A glutamate juts from one helix of the target, a DUF222 domain-containing protein from the Bacteroidota/Chlorobiota group, placing a negative charge beside a hydrophobic patch. The binder is a nanobody.

Target sequence: MNSLATAVARAETELSDAAAAMSIGNMGRARVSARRGVGAFLQTVAAALPTDPGPHAMANLRWVQLHPELPDEIRAAAARLLGGPRNIARGEQASDNPINDARMVIEYFQQTLPDCSTQC

Starting nanobody: QVQLVESGGGSVQAGGSLRLSCAASGNTSSIGQYGWFRQAPGKEREGVAALITSDGSTYYADSVKGRFTVSLDNAKNTVYLQMNSLKPEDTALYYCAAAFLVLKGLALKPDAYKYWGQGTQVTVSA

Predicted starting complex, target first:
């Protein structure tokens, strides 16, 4: 089984839900679905990550935000998806385009994680 | 939501050319890849060409390499398939597809795509 392909497919479904929410102006639901997209991806590829990202989308995003080896722009995308008082205090607004913020995080890991389908 | 509408299909003699268009609307700034697919009667849908929006990379089925070219006009949110040197075996219903996330190694696979158009018929007579 190609875990990257599975992870992307699961994330794409959640991003499609985010897009549907945006089309009716429900930005809160859009952000929830986009967070689930990142969570679905990271949980599926968890064995290839250096540490456990946690069991839920919010924990997964905090793991990205606070992981010092990740680029600042990827951590900022996670912070925008998370929201909340700490991230607002750092000058991060709630995401205005949660699909693009989720894509930033997911595509970073797609490019940097090895494809284990033939080796793992 | 993403909506895709194909146009430009029709009938042409072998050796001819057609250009298909696919107009995208909705969350188009978030689309990571476009694909063109075709399905002849009694056959499974097959990938023809794909384009990655971030870097413009293109992929083609072996059967169409050198004859077909996929391109994107970002200003119009329209993807094109230029089909040259058409053969009777190119006769099919052609579909445009889109996804937010890229699957480069699987860009010609239908499972890589979430959004689909209704299709446009291409008929190539001997």
């Amino acid at each position: 089984m190609n875990s990257l392909a599975t992870a992307v497919a699961r994330a794409e479904t959640e991003l499609s839900d985010a897009a549907a929410a945006m089309s009716i102006g429900n930005m809160g639901r859009a952000r929830v679905s986009a967070r689930r997209g990142v969570g679905a991806f990271l949980q599926t590829v968890a064995a290839a990550l250096p540490t456990d990202p946690g069991p839920h989308a919010m924990a997964n995003l905090r793991w990205v935000q606070l992981h010092p080896e990740l680029p600042d722009e990827i951590r900022a995308a996670a912070a925008r998806l998370l929201g909340g008082p700490r991230n607002i205090a750092r000058g991060e607004q709630a995401s205005d385009n949660p699909i693009n913020d989720a894509r930033m995080v997911i595509e970073y890991f797609q490019q940097t994680l090895p494809d284990c389908s033939t080796q793992c | 939501q993403v909506q895709l509408v194909e146009s430009g299909g029709g009938s042409v003699q072998a050796g001819g050319s057609l250009r298909l268009s696919c107009a995208a609307s909705g969350n188009t700034s978030s689309i990571g890849q476009y694909g063109w697919f075709r399905q002849a009667p009694g056959k499974e849908r097959e990938g023809v060409a794909a384009l990655i929006t971030s870097d413009g990379s293109t992929y083609y089925a072996d059967s169409v390499k050198g004859r077909f070219t996929v391109s994107l006009d970002n200003a119009k949110n329209t993807v094109y398939l230029q089909m040259n040197s058409l053969k009777p075996e190119d006769t099919a219903l052609y579909y445009c597809a889109a996804a937010f996330l890229v699957l480069k190694g699987l860009a010609l696979k239908p499972d890589a795509y979430k959004y689909w158009g209704q299709g446009t018929q291409v008929t190539v007579s001997a």

All structures here are computer models, and every effect on binding is predicted from them, not measured. Each mutant is made from, and compared with, the template: the best design so far.

## Mutant 1

Q: In the binder's CDR1 loop, N27 rests on target A19 and G32 grazes target R103. Are N27G and G32A predicted to leave binding intact?

A: No, they impair predicted binding, and the template stays. A32 packs against target R103 and binder F100 gains target S16, but G27 has no steady partner. Binder Q1 loses target A19 and A20, and binder S30 its hydrogen bond to target N100. These losses probably outweigh the gains.

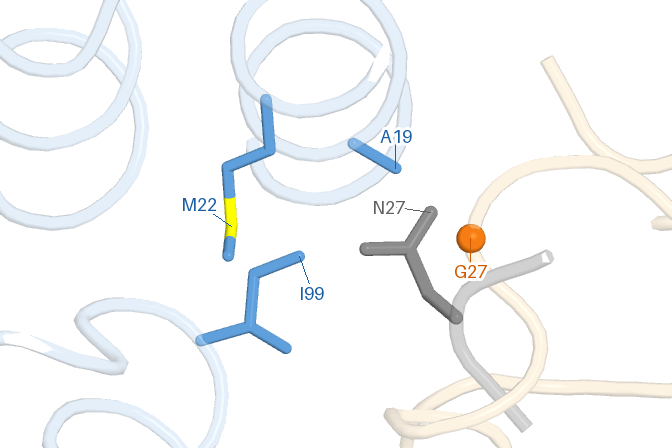
N27G near target A19, M22 and I99, with the old side chain gray, the new one orange and target residues blue. Dashes in these pictures mark polar contacts in a single prediction; some don't hold up in repeat predictions, and the text doesn't count them.

## Mutant 2

Q: In CDR3, F100 lies against target E12, L15, A19 and I99, and L101 against target V8, A11, E12, L15, R103 and I106. Are F100L and L101N expected to increase affinity?

A: No; a large decrease is expected, and no reliable binding mode emerges. Shrinking one hydrophobic side chain and making its neighbor polar probably leaves the patch poorly covered.

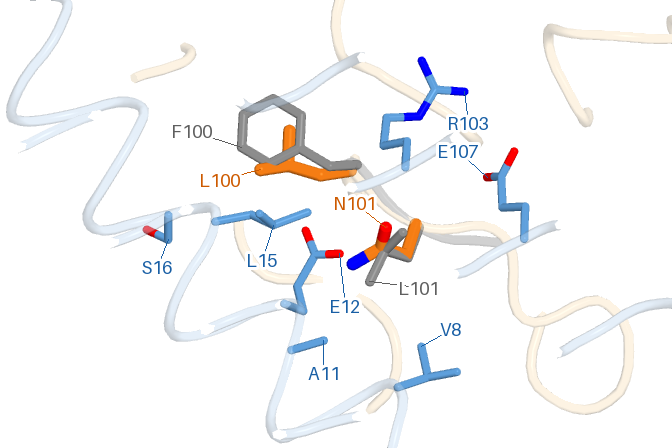
F100L and L101N laid onto the template's pose, near target V8, E12 and L15.

## Mutant 3

Q: Binder L101 covers that patch, while binder L103 meets target A5 and V8. Does the mutant with L101H and L103N retain less predicted affinity than the template?

A: Yes, far less, and it cannot be placed with confidence. Polar side chains likely suit this aliphatic surface badly, though either mutation could be responsible.

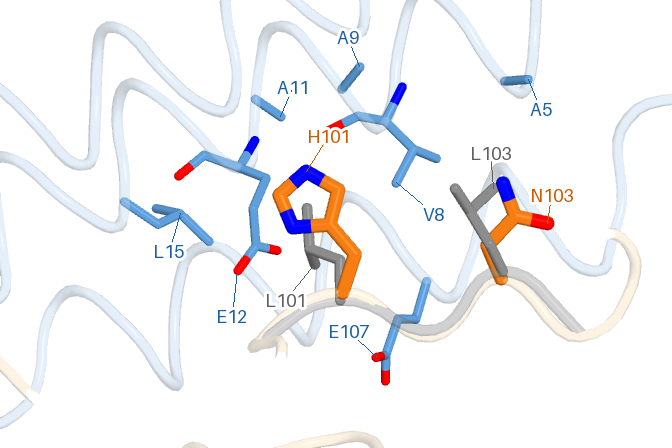
L101H and L103N laid onto the template's pose, near target A5, V8 and L15.

## Mutant 4

Q: Binder A99 grazes target E12, and binder Y115 hydrogen-bonds to target S16. Do A99W and Y115E make a weaker predicted binder?

A: Yes, a far weaker one, with no dependable pose. Tryptophan may crowd the interface, while glutamate removes the tyrosine hydroxyl and may repel E12.

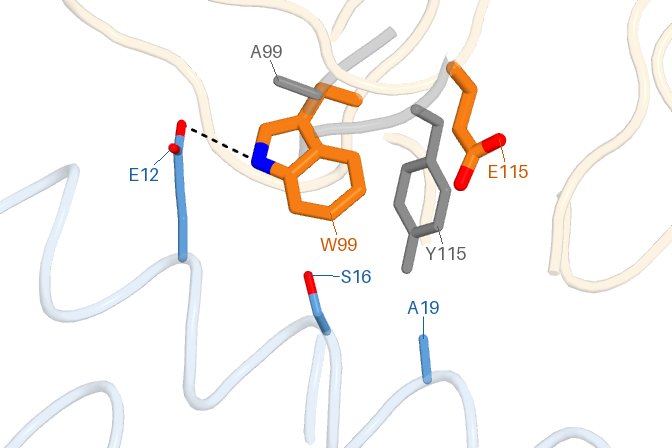
A99W and Y115E with target E12, S16 and A19.

## Mutant 5

Q: Binder F100 sits on the hydrophobic patch, whereas binder K104 has no steady partner. Do F100R and K104L leave modelled binding intact?

A: No, they impair it severely, leaving the pose uncertain. Arginine plausibly fits badly among hydrophobic residues beside the positive target R103, but K104L may contribute too.

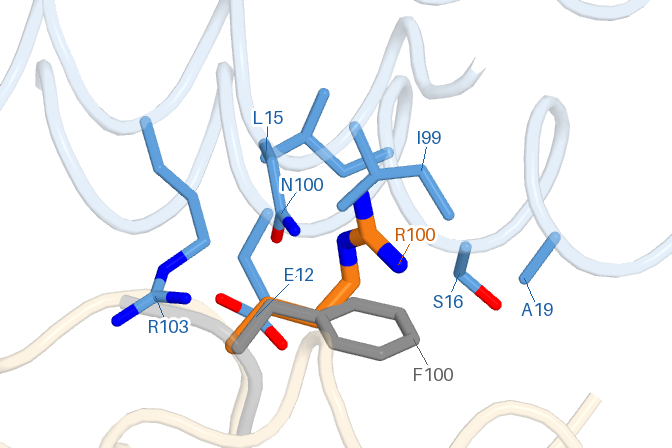
F100R laid onto the template's pose, near target L15, I99 and R103.

## Mutant 6

Q: Besides its packing, binder F100 hydrogen-bonds through its backbone to target E12 and R103. Is F100N alone expected to increase affinity?

A: No; a large decrease is expected, with no convincing pose. This single mutation isolates the phenylalanine side chain. Asparagine offers the same backbone, so the missing hydrophobic ring is the likely cause.

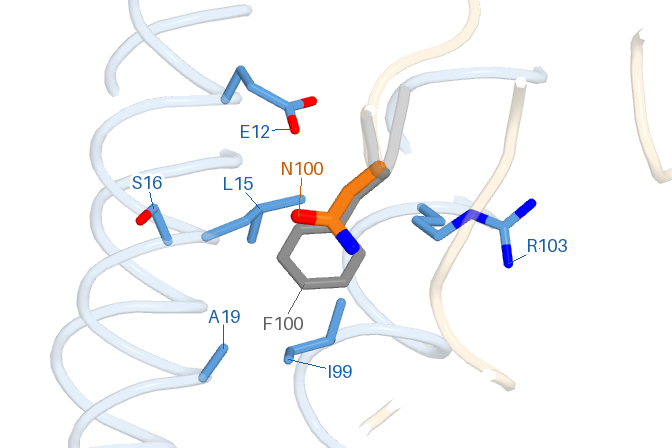
F100N laid onto the template's pose, near target L15, A19 and I99.

## Mutant 7

Q: Binder V102 makes a backbone hydrogen bond to target Q110. Does the V102Q mutant retain less predicted affinity than the template?

A: No, it holds more and becomes the template. Q102 keeps the bond and also reaches target E107. A longer, polar side chain may suit this polar edge of the site.

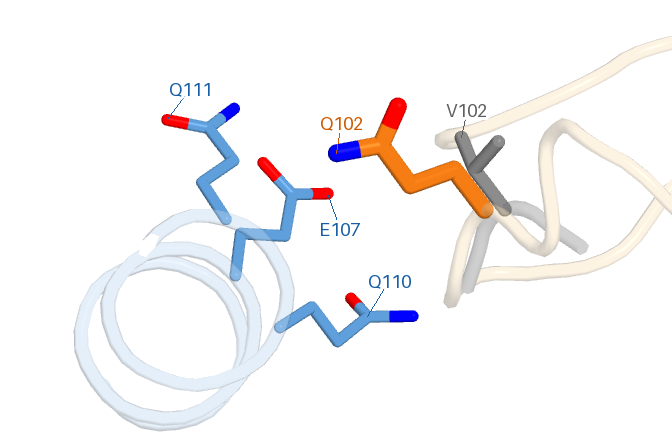
V102Q with target E107, Q110 and Q111.

## Mutant 8

Q: Binder S29 brushes target N97, N100 and R103, and binder L106 brushes target A5. Do S29D and L106Q weaken predicted binding?

A: They strengthen it, in fact, and both join the template. Contacts remain faint, D29 with target N100 and R103 and Q106 with target N2 and A5, and do not explain the gain. Attraction between D29 and R103 is one possibility.

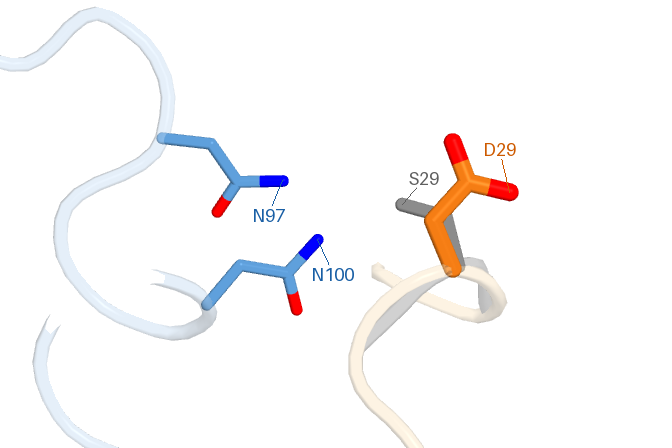
S29D with target N97 and N100.

## Mutant 9

Q: Binder S30 touches target I99 and hydrogen-bonds to target N100 and R103, while binder L101 covers the patch. Do S30P and L101M leave predicted binding intact?

A: No, they impair it. P30, lacking a hydroxyl, loses the N100 bond, and M101 no longer packs against target A11 and E12. Both keep their backbone hydrogen bonds, so either side-chain loss could explain the decline.

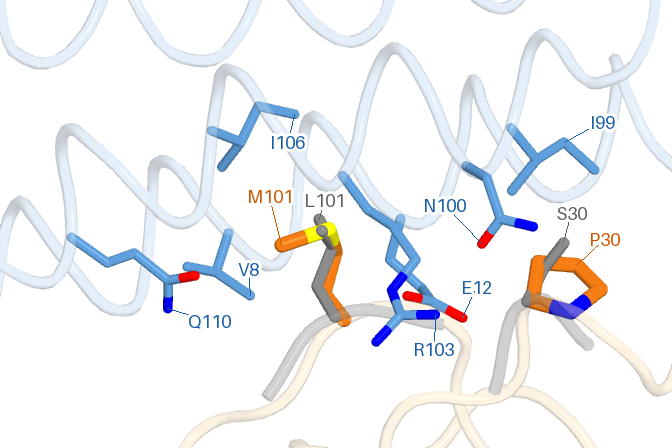
S30P and L101M with target V8, E12, I99 and N100.

## Mutant 10

Q: Binder I31 only skims target R103, as binder Q106 does target N2 and A5. Are I31Q and Q106M expected to increase affinity?

A: No; a large decrease is expected, without a reliable pose. Such light contacts do not account for it, though isoleucine might help shape CDR1.

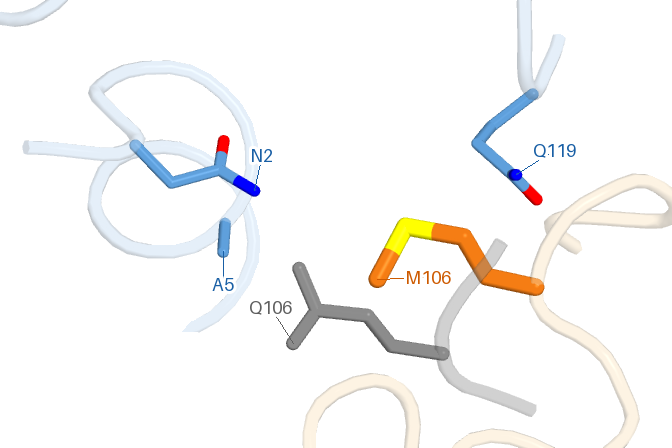
Q106M with target N2, A5 and Q119.

## Mutant 11

Q: Binder K114 leans on target E12 and S16, and binder Y115 now just brushes target S16 and A19. Does the mutant with K114E and Y115I retain less computed affinity?

A: Yes, far less, and its placement is uncertain. Reversing the charge near E12 probably causes repulsion, though losing the tyrosine may also matter.

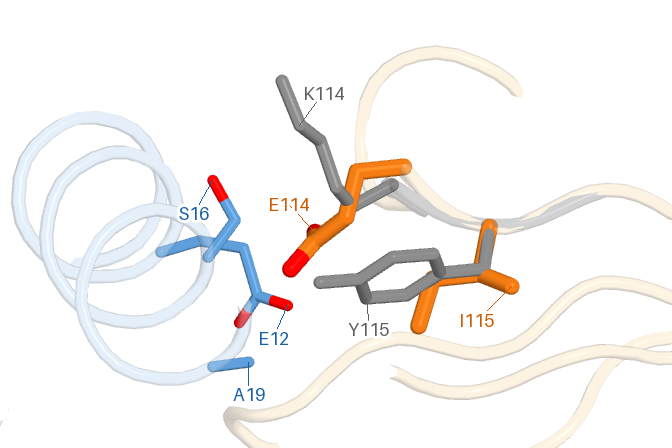
K114E and Y115I laid onto the template's pose, near target E12, S16 and A19.

## Mutant 12

Q: Binder G32 lightly touches target R103, and binder Q106 target N2 and A5. Do G32K and Q106A make a weaker predicted binder?

A: Yes, a far weaker one, with no trustworthy pose. Lysine may bring unwelcome bulk and positive charge beside R103, but its effect cannot be separated from that of Q106A.

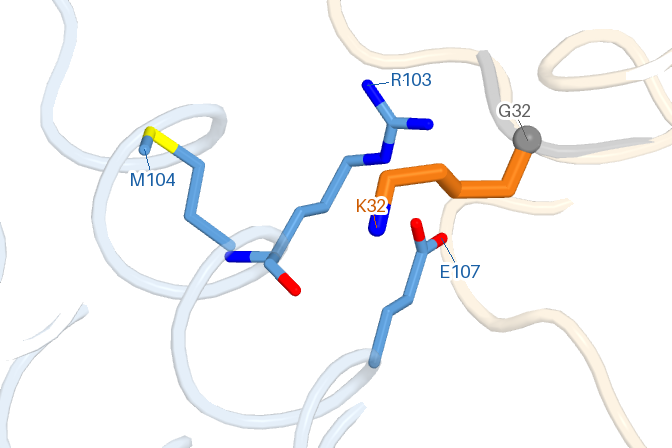
G32K laid onto the template's pose, near target R103, M104 and E107.

## Mutant 13

Q: Binder A99 grazes target E12, and binder G105 has no lasting contact. Do A99K and G105S leave predicted binding intact?

A: Yes, and they improve it, so both enter the template. K99 forms a salt bridge with E12, although binder L101 stops packing there. S105 lies against target Q119 and hydrogen-bonds to its backbone through both backbone and side chain. Either mutation, or both, may supply the gain.

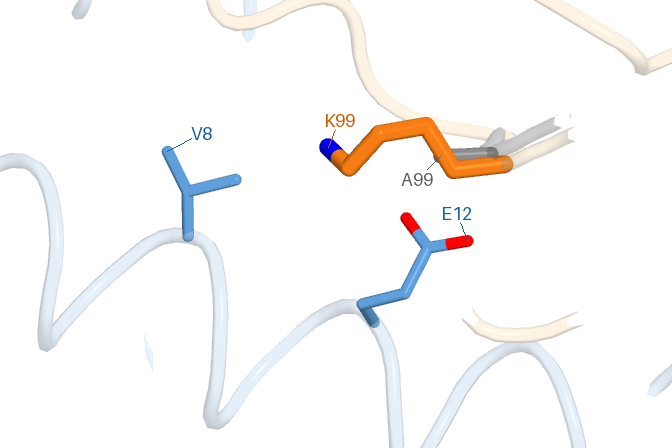
A99K with target V8 and E12.

## Mutant 14

Q: Binder K99 now pairs with target E12, while binder F100 covers target L15, A19 and I99. Are K99L and F100T expected to increase affinity?

A: No; a large decrease is expected, with no credible pose. Leucine cannot form the salt bridge, and F100N suggests that losing the ring could be damaging enough alone.

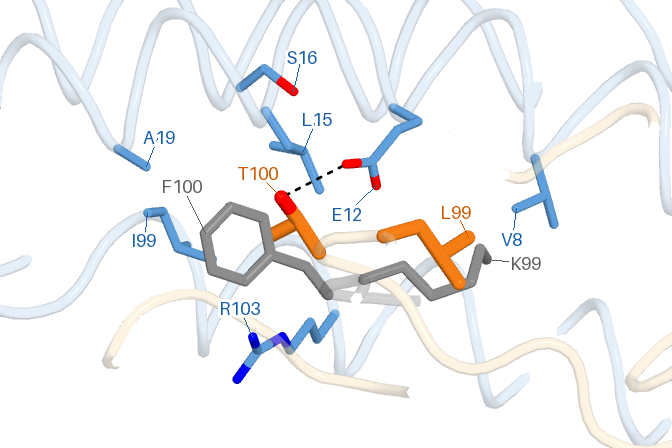
K99L and F100T with target E12, L15, A19 and I99.

## Mutant 15

Q: K99D alone replaces the binder lysine paired with target E12. Does this mutant retain less predicted affinity?

A: Yes, far less, and no reliable complex emerges. Earlier templates manage with alanine here, so repulsion from E12 probably adds to the loss of the salt bridge.

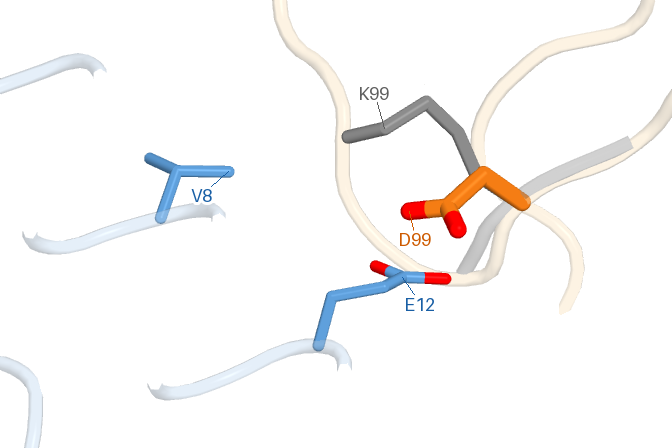
K99D laid onto the template's pose, near target V8 and E12.

## Mutant 16

Q: Binder Q102 touches target E107 and bonds through its backbone to target Q110. Does the reversion Q102V weaken predicted binding?

A: No, it is about equivalent, and the template keeps Q102. Valine loses E107 but preserves the backbone bond. Glutamine's earlier advantage may depend on the rest of the design, which has since changed.

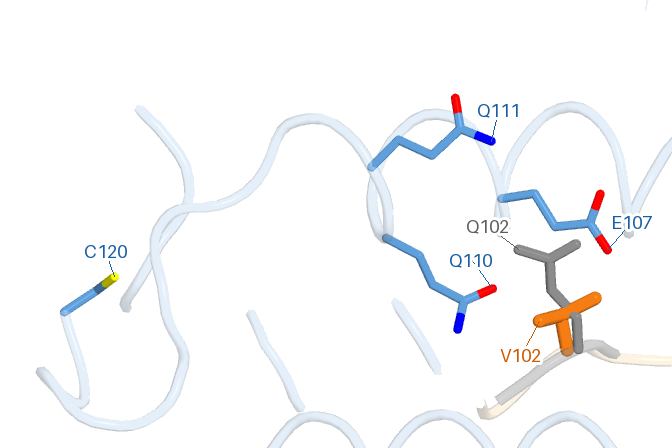
Q102V with target E107, Q110, Q111 and C120.

## What the target wants

The best design carries S29D, A99K, V102Q, G105S and L106Q. It has a confidently modelled interface and is predicted to bind far better than the start.

Final nanobody: QVQLVESGGGSVQAGGSLRLSCAASGNTDSIGQYGWFRQAPGKEREGVAALITSDGSTYYADSVKGRFTVSLDNAKNTVYLQMNSLKPEDTALYYCAAKFLQLKSQALKPDAYKYWGQGTQVTVSA

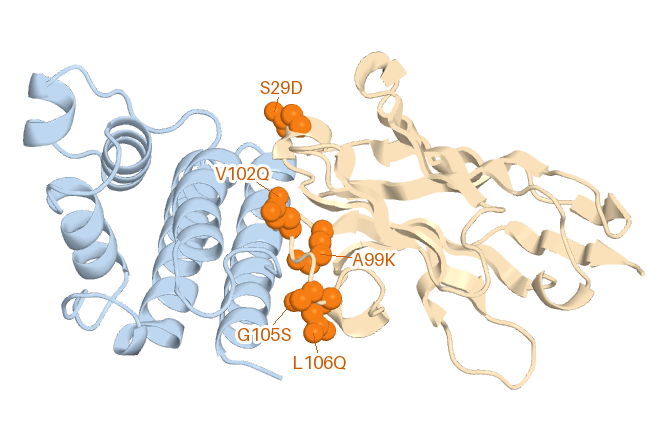
The final complex, with the target pale blue, the binder pale orange and side chains that differ from the start as orange spheres.

The predictions favor a hydrophobic center in CDR3: phenylalanine at 100 and leucines at 101 and 103, covering target A5, V8, L15, A19, I99 and I106. The evidence is firmest for F100, the only one of the three mutated alone.

Around that center, they favor binder lysines at 99 and 114 near target E12, serine at 30 to bond with target N100, and serine at 105 to meet the backbone of target Q119. Binder D29 and Q106 are favored as a pair, while position 102 accepts glutamine or valine in the final setting.

They disfavor smaller or polar replacements in the hydrophobic center and acidic side chains near target E12. Paired mutations also suggest caution about replacing binder N27, I31 or Y115, or enlarging binder G32 beside target R103.